The target is a DUF5071 domain-containing protein from the Bacteroidota/Chlorobiota group.

Target sequence: MVGDRKIDLEALLPKDKHDLETAESLKNYSYSEIKNIIPELLEWVQDMNWPVSVPIADYLISIFEHLSSYFIEILKGEDQIWKFYCLHIIKDSRKPLGPVLFSEIERIAKNPTFGEKENDLHHIAMEIVNEGYEEET

Starting minibinder: MKVKVIWKSENSADVIVEHEGKTIEGEAEFNLIEIVKAAQVFPSPEIENLEVDKKKLYFLISKAVNKLVEEGKGGIPGASHVEEL

Folding the sequences together gives this model.
Amino acid sequence: MVGDRKIDLEALLPKDKHDLETAESLKNYSYSEIKNIIPELLEWVQDMNWPVSVPIADYLISIFEHLSSYFIEILKGEDQIWKFYCLHIIKDSRKPLGPVLFSEIERIAKNPTFGEKENDLHHIAMEIVNEGYEEET
Amino acid sequence: MKVKVIWKSENSADVIVEHEGKTIEGEAEFNLIEIVKAAQVFPSPEIENLEVDKKKLYFLISKAVNKLVEEGKGGIPGASHVEEL
């Protein structure tokens, strides 16, 4: 058991798309404290028109190094709009991707499925692949 | 579903939605999001009340707005772009 105080994880999930206070509070918690609600947080970035999606995406970017397996699973799925926003979170993190996540993004860039092509995922995927060698901080 | 955006003012556009042989005209205000290449869309009632998949509708509007910004046409009255799914 981690030595932190007991945290009510359900209370950290936004009550609705307008619950900005809860979404913005996420920055006060480390990944290890809240890792069990990461799947639910990722669901909130399926539609970036929701007000809470912005602070949640910011938080996910800040903990990007813990998210590779979640992104790999999403990118192999069939929700192309969710994948579009996840690819942009990945690009905006500006952090090393690791070989498995990079390989999946490279597959989308070079050999997209019909649904991926129809939703323009191959364009953002190619930007990520190309910027991986020339990115400077 | 087919969406046309025609830029009108700093943060607003006319929006034309074609879906299942029907055409609905309205407008939207939007907020460009610094991250995730998104625009939050605040549509007029004509657009908001459409019985369509709102996730796809707002995704297409957001894509059209961001495409115009990417092309250096953001904020230019009359600049337009079409997105379709």

All structures and binding outcomes here are computed predictions, and none comes from an assay.

Round 1 makes the swap K56E in the starting design, which serves as the reference until a variant improves on it. K56, on the binder's second helix, only grazes the target's I81. According to the prediction, K56E makes the binder about as good as before at holding the target, and the swap is not kept. Glutamate grazes I81 in the same way, so the position probably lies too near the rim for its charge to matter much.

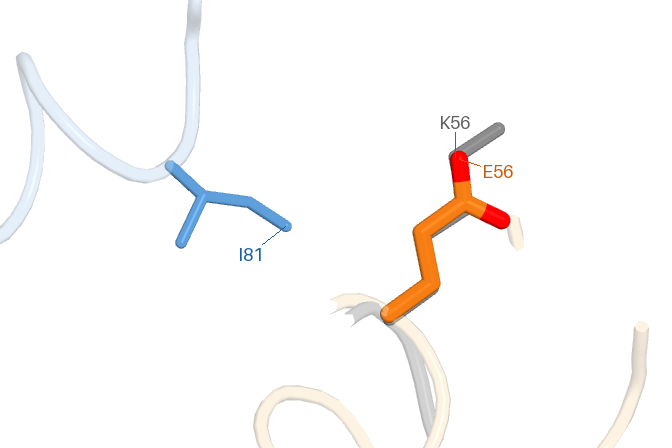
K56E beside the target's I81, with the old side chain in gray, the new one in orange and the target in blue. Throughout, dashed lines are the polar contacts of just the one model drawn; the text counts only contacts that most of the models share.

Round 2 tries Q40Y on the binder's fourth strand, where glutamine rests against the target's N49. In the calculation, Q40Y appears to compromise binding severely, and it is dropped. The variant has no reliable bound pose to read contacts from. An aromatic ring may simply be too bulky here.

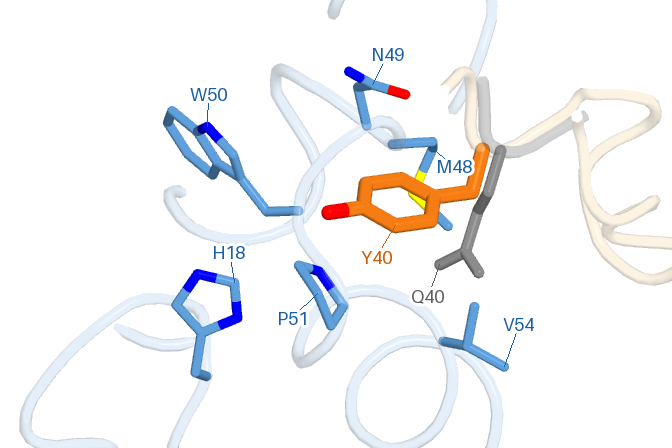
Q40Y with the target's H18, M48, N49, W50, P51 and V54.

Round 3 combines I35M+V41I. The binder's loop residue I35 lies against the target's A57, D58 and I61, while V41, on strand 4, makes a backbone hydrogen bond to the target's N49. One would expect this variant to bind more weakly than the reference, which stays. Methionine keeps A57 and D58 but exchanges I61 for V54 and D92, and isoleucine preserves the backbone bond. The binder's nearby V36 also shifts its contacts, so the loop may sit differently, but neither swap can be blamed alone.

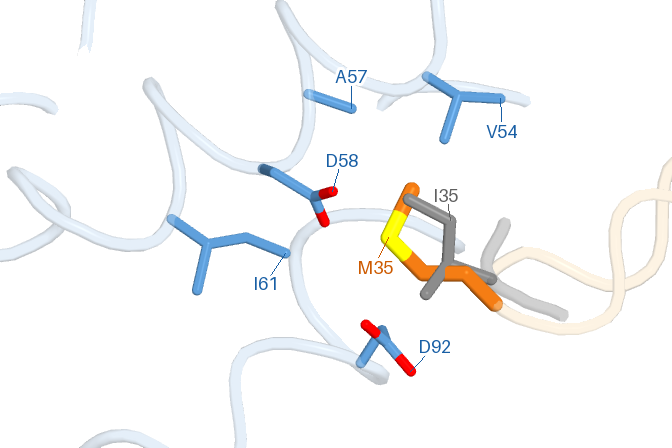
I35M with the target's V54, A57, D58, I61 and D92.

Round 4 tests A38M+F59G. A38, on strand 4, touches the target's M48, and F59, on helix 2, sits against the target's I81, F84 and Y85. Introducing the pair is predicted to lower binding sharply, so it is discarded. No dependable pose emerges. Glycine removes a ring from a hydrophobic patch and tends to loosen helices, a plausible cause, although crowding by methionine could contribute.

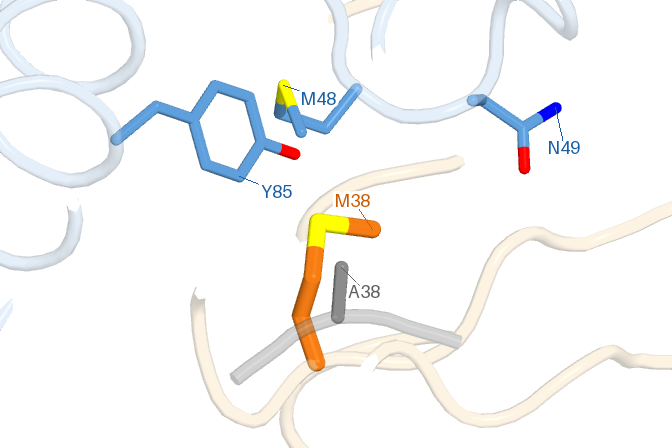
A38M with the target's M48, N49 and Y85.

Round 5 makes L85Q at the end of the binder's fifth strand, where leucine leans on the target's E118 and N119. According to the prediction, L85Q makes the binder better at holding the target, and this becomes the reference. Glutamine stays against E118 and adds a hydrogen bond to N119. An amide likely suits these polar neighbours better than a hydrocarbon does.

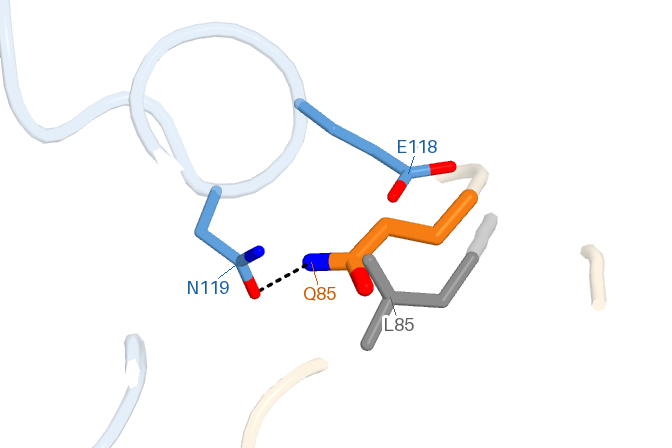
L85Q with the target's E118 and N119.

Round 6 brings K37R+A39Y to strand 4. K37 lies against the target's H88, and A39 only brushes the target's N49. As modelled, the pair appears to boost binding, and both swaps are carried forward. Arginine keeps H88 and gains a salt bridge to the target's E127, whereas tyrosine still hardly meets N49. Elsewhere, the binder's K63 gains a hydrogen bond to the target's E118 backbone, its I33 moves from V54 to M48, and its I35 leaves D58 and I61. The salt bridge is the likeliest benefit, though it is not isolated.

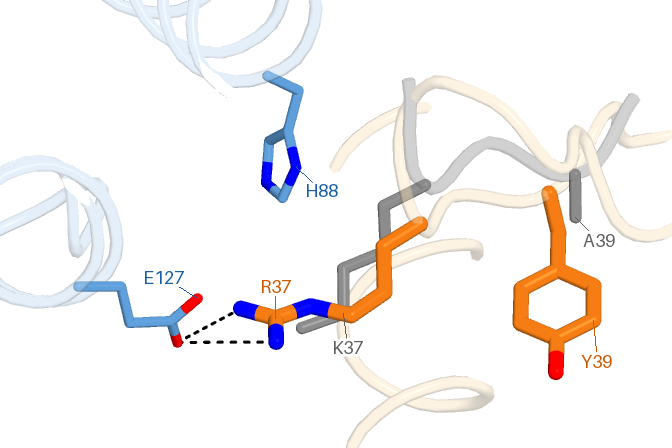
K37R+A39Y with the target's H88 and E127.

Round 7 tries I35Y+V41Q. I35 now rests on the target's A57, and V41 holds its backbone bond to N49. One would expect the variant to bind far more weakly than the reference, and it is set aside. Tyrosine touches the target's A57, I61 and D92 and hydrogen-bonds to D58 and the V54 backbone, while glutamine keeps the N49 bond and lies against that residue. However, the binder's V36 and F59 both leave the target's Y85, and its Q40 loses a hydrogen bond to the M48 backbone. The local gains may come at the expense of the wider fit.

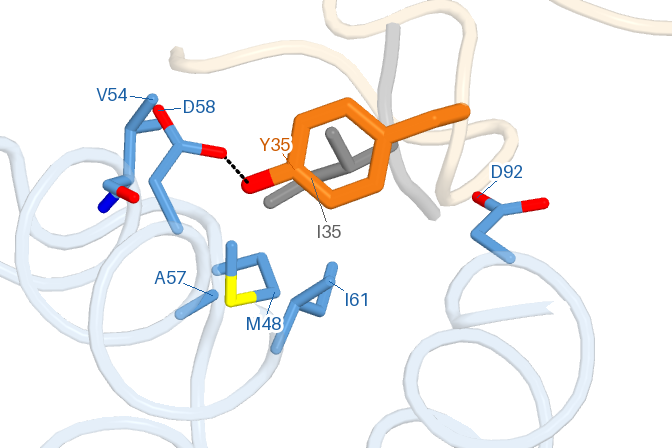
I35Y with the target's M48, V54, A57, D58, I61 and D92.

Round 8 tests I33L on strand 3, where isoleucine contacts the target's M48. Introducing I33L is predicted to leave binding essentially intact, and the reference is unchanged. Leucine reaches both M48 and V54, and the binder's I35 regains the target's I61. The two similarly sized aliphatic side chains seem interchangeable here.

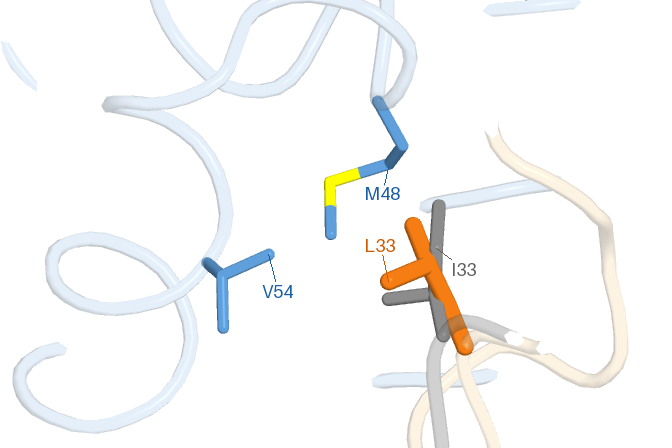
I33L with the target's M48 and V54.

Round 9 pairs R37K+A38Q. R37 lies against the target's H88 and bridges to E127, while A38 now just skims the target's Y85. According to the prediction, the pair makes the binder worse at holding the target, so neither swap stays. Lysine retains H88 but loses the salt bridge, and glutamine settles against the target's F84 and Y85. This fits a role for arginine's reach, though a polar amide beside those rings may carry its own cost.

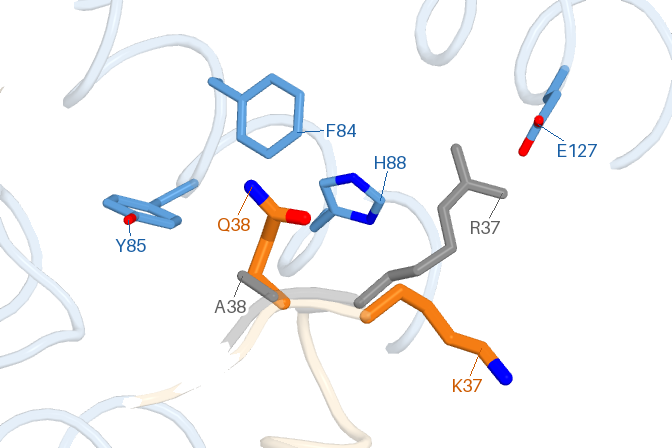
R37K+A38Q with the target's F84, Y85, H88 and E127.

Round 10 makes R37Q+K67Y. Both old residues form salt bridges to the target, R37 with E127 and K67, on helix 2, with D120. In the calculation, the pair appears to compromise binding, and the reference stands. Glutamine keeps only H88, tyrosine finds no stable partner, and the binder's I35 slips off the target's A57. Losing positive charge opposite acidic residues probably hurts, but this round cannot apportion the cost.

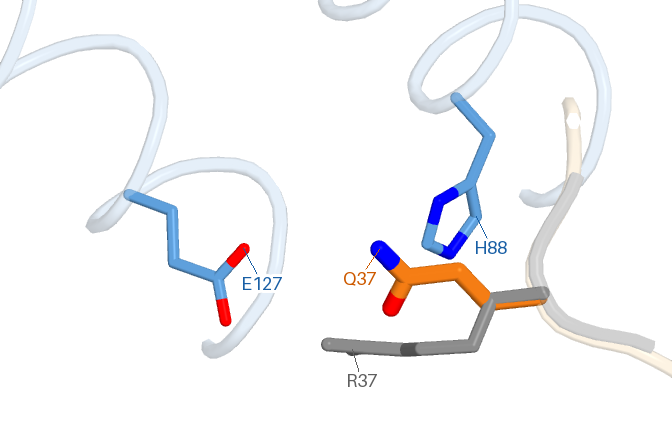
R37Q with the target's H88 and E127.

Round 11 tries V41N+K55Y. V41 supplies the backbone bond to the target's N49. K55, on helix 2, hydrogen-bonds to the target's Q46, touches D47 and I81, and forms a salt bridge with D79. One would expect the variant to bind much more weakly than the reference, and it is dropped. It cannot be placed on the target with confidence. Tyrosine cannot replace lysine's charge at this acidic site, which is a likely cause, though asparagine may also unsettle the strand.

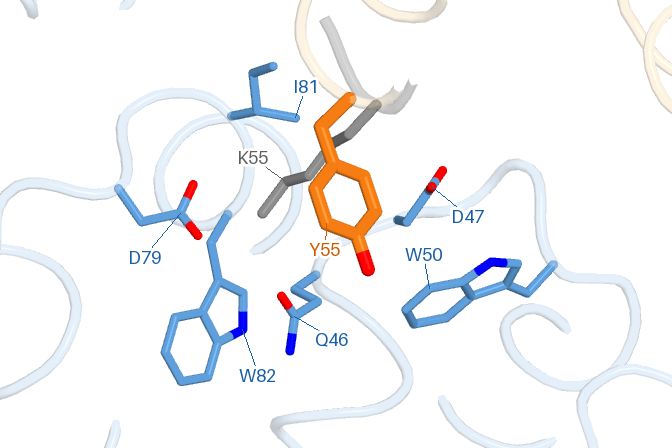
K55Y, laid onto the earlier design's pose, with the target's Q46, D47, W50, D79, I81 and W82.

Round 12 tests I33T+V36A. I33 touches the target's M48, and the loop residue V36 nestles among the target's M48, Y85 and H88. Introducing the pair is predicted to lower binding greatly, so it is not kept. Threonine moves to the target's V54, and alanine gives up Y85 and H88, keeping M48 and making a backbone bond to D92. The binder's F59 also leaves Y85. The smaller side chains probably leave hydrophobic surface poorly covered.

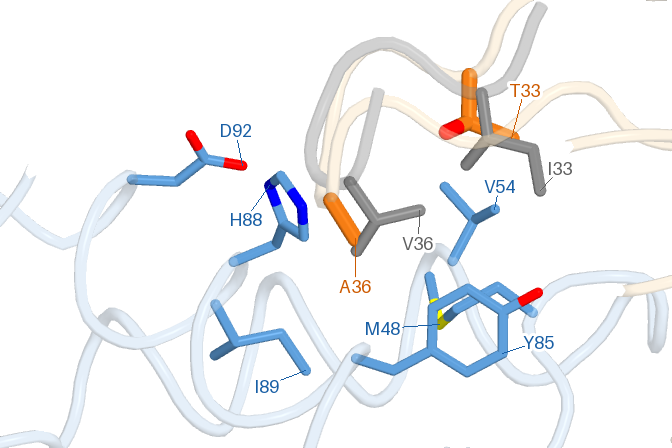
I33T+V36A with the target's M48, V54, Y85, H88, I89 and D92.

Round 13 combines I33Y+K56Y, with I33 against the target's M48 and K56 at the fringe of I81. According to the prediction, the pair makes the binder far worse at holding the target, and the reference stays. The binder's Y33 sits on V54 instead of M48, and Y56 meets I81 more fully. Its V36 loses the target's Y85, its K63 loses the E118 bond, and its E83 comes near the target's like-charged D120. The rings may push the binder out of register, though their effects cannot be separated.

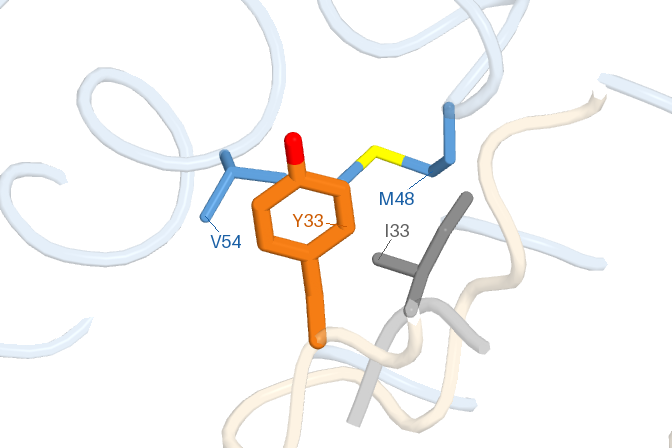
I33Y with the target's M48 and V54.

Round 14 makes I35M+Q40K. I35 touches the target's A57, while Q40 rests on the target's N49 and hydrogen-bonds to the M48 backbone. As modelled, the pair appears to boost binding, and it becomes the reference. Methionine spans the target's A57, D58, I61 and D92, lysine keeps N49 without the hydrogen bond, and the binder's V36 gains a backbone bond to H88. Flexible methionine may fill the site better, and lysine may suit the generally acidic target. Since I35M is also part of the weaker variant in round 3, its value may depend on context, or its partner swaps may decide both results.

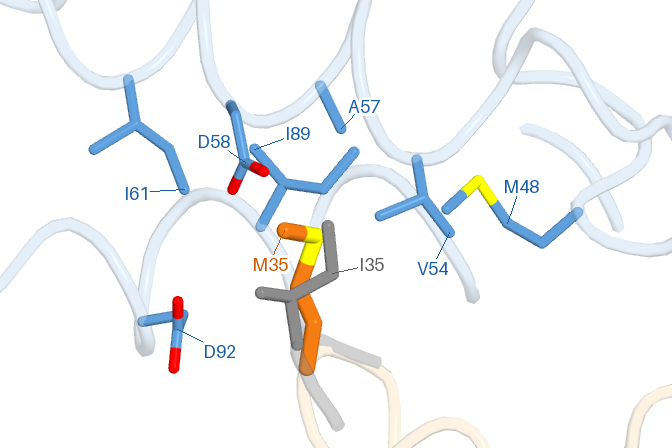
I35M with the target's M48, V54, A57, D58, I61, I89 and D92.

Round 15 tries the reversal Q85L, where glutamine touches the target's E118 and hydrogen-bonds to N119. One would expect the variant to bind more weakly than the reference, so glutamine stays. Leucine scarcely reaches either residue, and the binder's F59 loses a contact with N119. Together with round 5, this single swap supports a preference for the hydrogen-bonding amide.

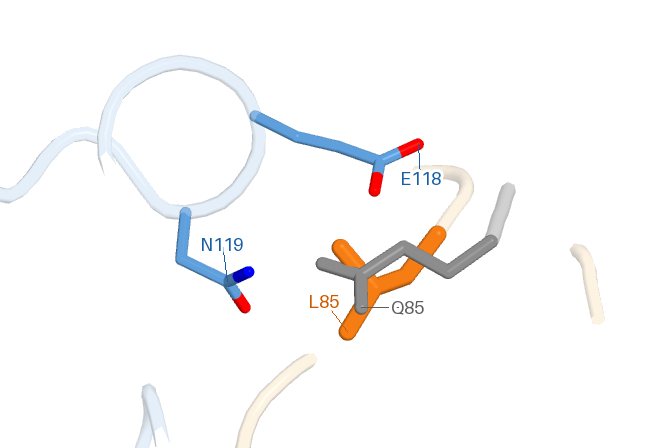
Q85L with the target's E118 and N119.

Round 16 tests K55E+Q85E. K55 engages the target's Q46, D47, D79 and I81, and Q85 engages E118 and N119. Introducing the pair is predicted to lower binding steeply, and it is discarded. There is no trustworthy pose, but both swaps would put negative charge beside acidic target residues, so repulsion and the loss of the D79 bridge are reasonable explanations.

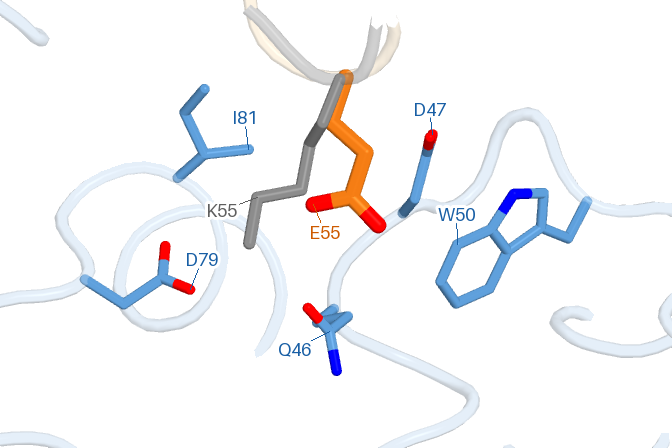
K55E, laid onto the earlier design's pose, with the target's Q46, D47, W50, D79 and I81.

Round 17 makes K67V, replacing a lysine that bridges to the target's D120. According to the prediction, K67V makes the binder neither clearly better nor worse at holding the target, and the reference keeps lysine. Valine has no lasting contact, and the binder's F59 loses the target's Y85. This bridge seems dispensable, perhaps because the binder's K63 also pairs with D120. That points toward R37Q as the cost in round 10, although tyrosine at 67 is not tested alone.

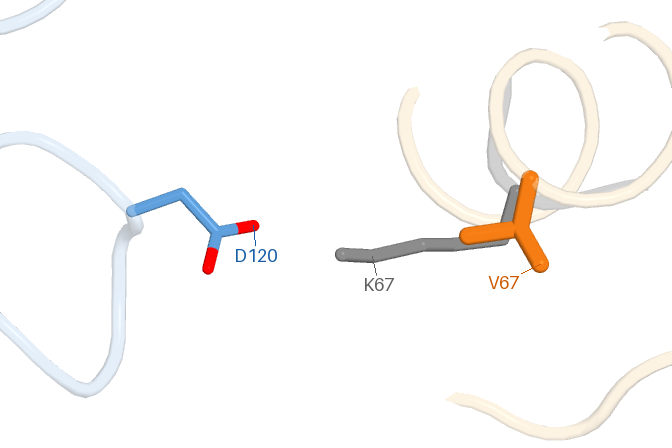
K67V with the target's D120.

Round 18 tries V36L. Valine sits among the target's M48, Y85 and H88, with a backbone bond to H88. In the calculation, V36L appears to compromise binding badly, and it is dropped. Leucine keeps all these contacts. The only loss, between the binder's F59 and the target's Y85, also occurs in the neutral round 17, so the contacts do not explain the result. Valine's compact, branched shape may matter.

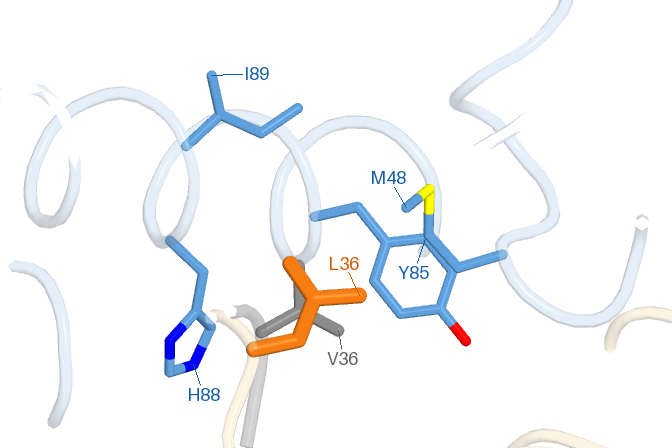
V36L with the target's M48, Y85, H88 and I89.

Round 19 combines V36F+Q85D, with V36 in that same site and Q85 against the target's E118 and N119. One would expect the variant to bind more weakly than the reference, which stands. Phenylalanine keeps M48, Y85 and the backbone bond but leans on the target's I89 instead of H88, and aspartate makes no consistent contact. The binder's M35 loses D92 and its F59 loses Y85, while its A38 gains M48 and its K56 bonds to N119. Either swap could be responsible, and the milder drop than with V36L suggests that size alone does not govern position 36.

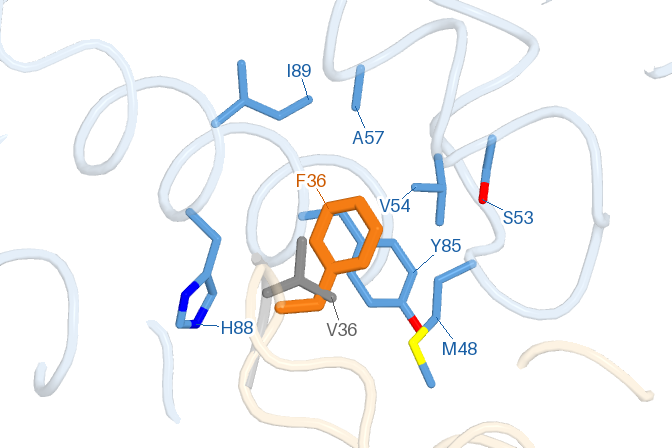
V36F with the target's M48, S53, V54, A57, Y85, H88 and I89.

The best design overall is the reference from round 14, carrying I35M+K37R+A39Y+Q40K+L85Q. It is predicted to bind far better than the starting design, and its interface is modelled with confidence.

Final sequence: MKVKVIWKSENSADVIVEHEGKTIEGEAEFNLIEMVRAYKVFPSPEIENLEVDKKKLYFLISKAVNKLVEEGKGGIPGASHVEEQ

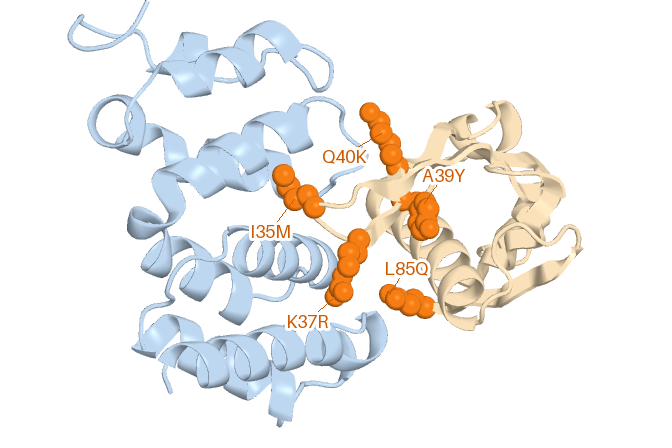
The whole final complex, with the target in pale blue, the binder in pale orange and the side chains that differ from the start as orange spheres.

The predictions favor a binder with a closely fitted hydrophobic centre. That means valine at 36 against the target's M48, Y85 and H88, phenylalanine at 59 against I81, F84 and Y85, and isoleucine or leucine at 33 beside M48. Methionine at 35, covering the target's A57, D58, I61 and D92, is favored in company with lysine at 40. The binder's K40, Y58 and V41 backbone gather around the target's N49.

Around that centre, the predictions favor positive charge facing the target's acids, chiefly lysine at 55 for D79 and arginine at 37 for E127, although the evidence for both comes from paired swaps. The binder's K63 serves the target's D120 but is never varied. The clearest single gain is a neutral glutamine at 85 that bonds to the target's N119. Position 56 tolerates glutamate, and 67 tolerates valine.

The predictions argue against leucine at 36 and tyrosine at 40 and, less directly, against rings at 33 or 35, glycine at 59 and acids at 55 or 85. Extra contacts from a larger side chain are not in themselves a sign of better predicted binding.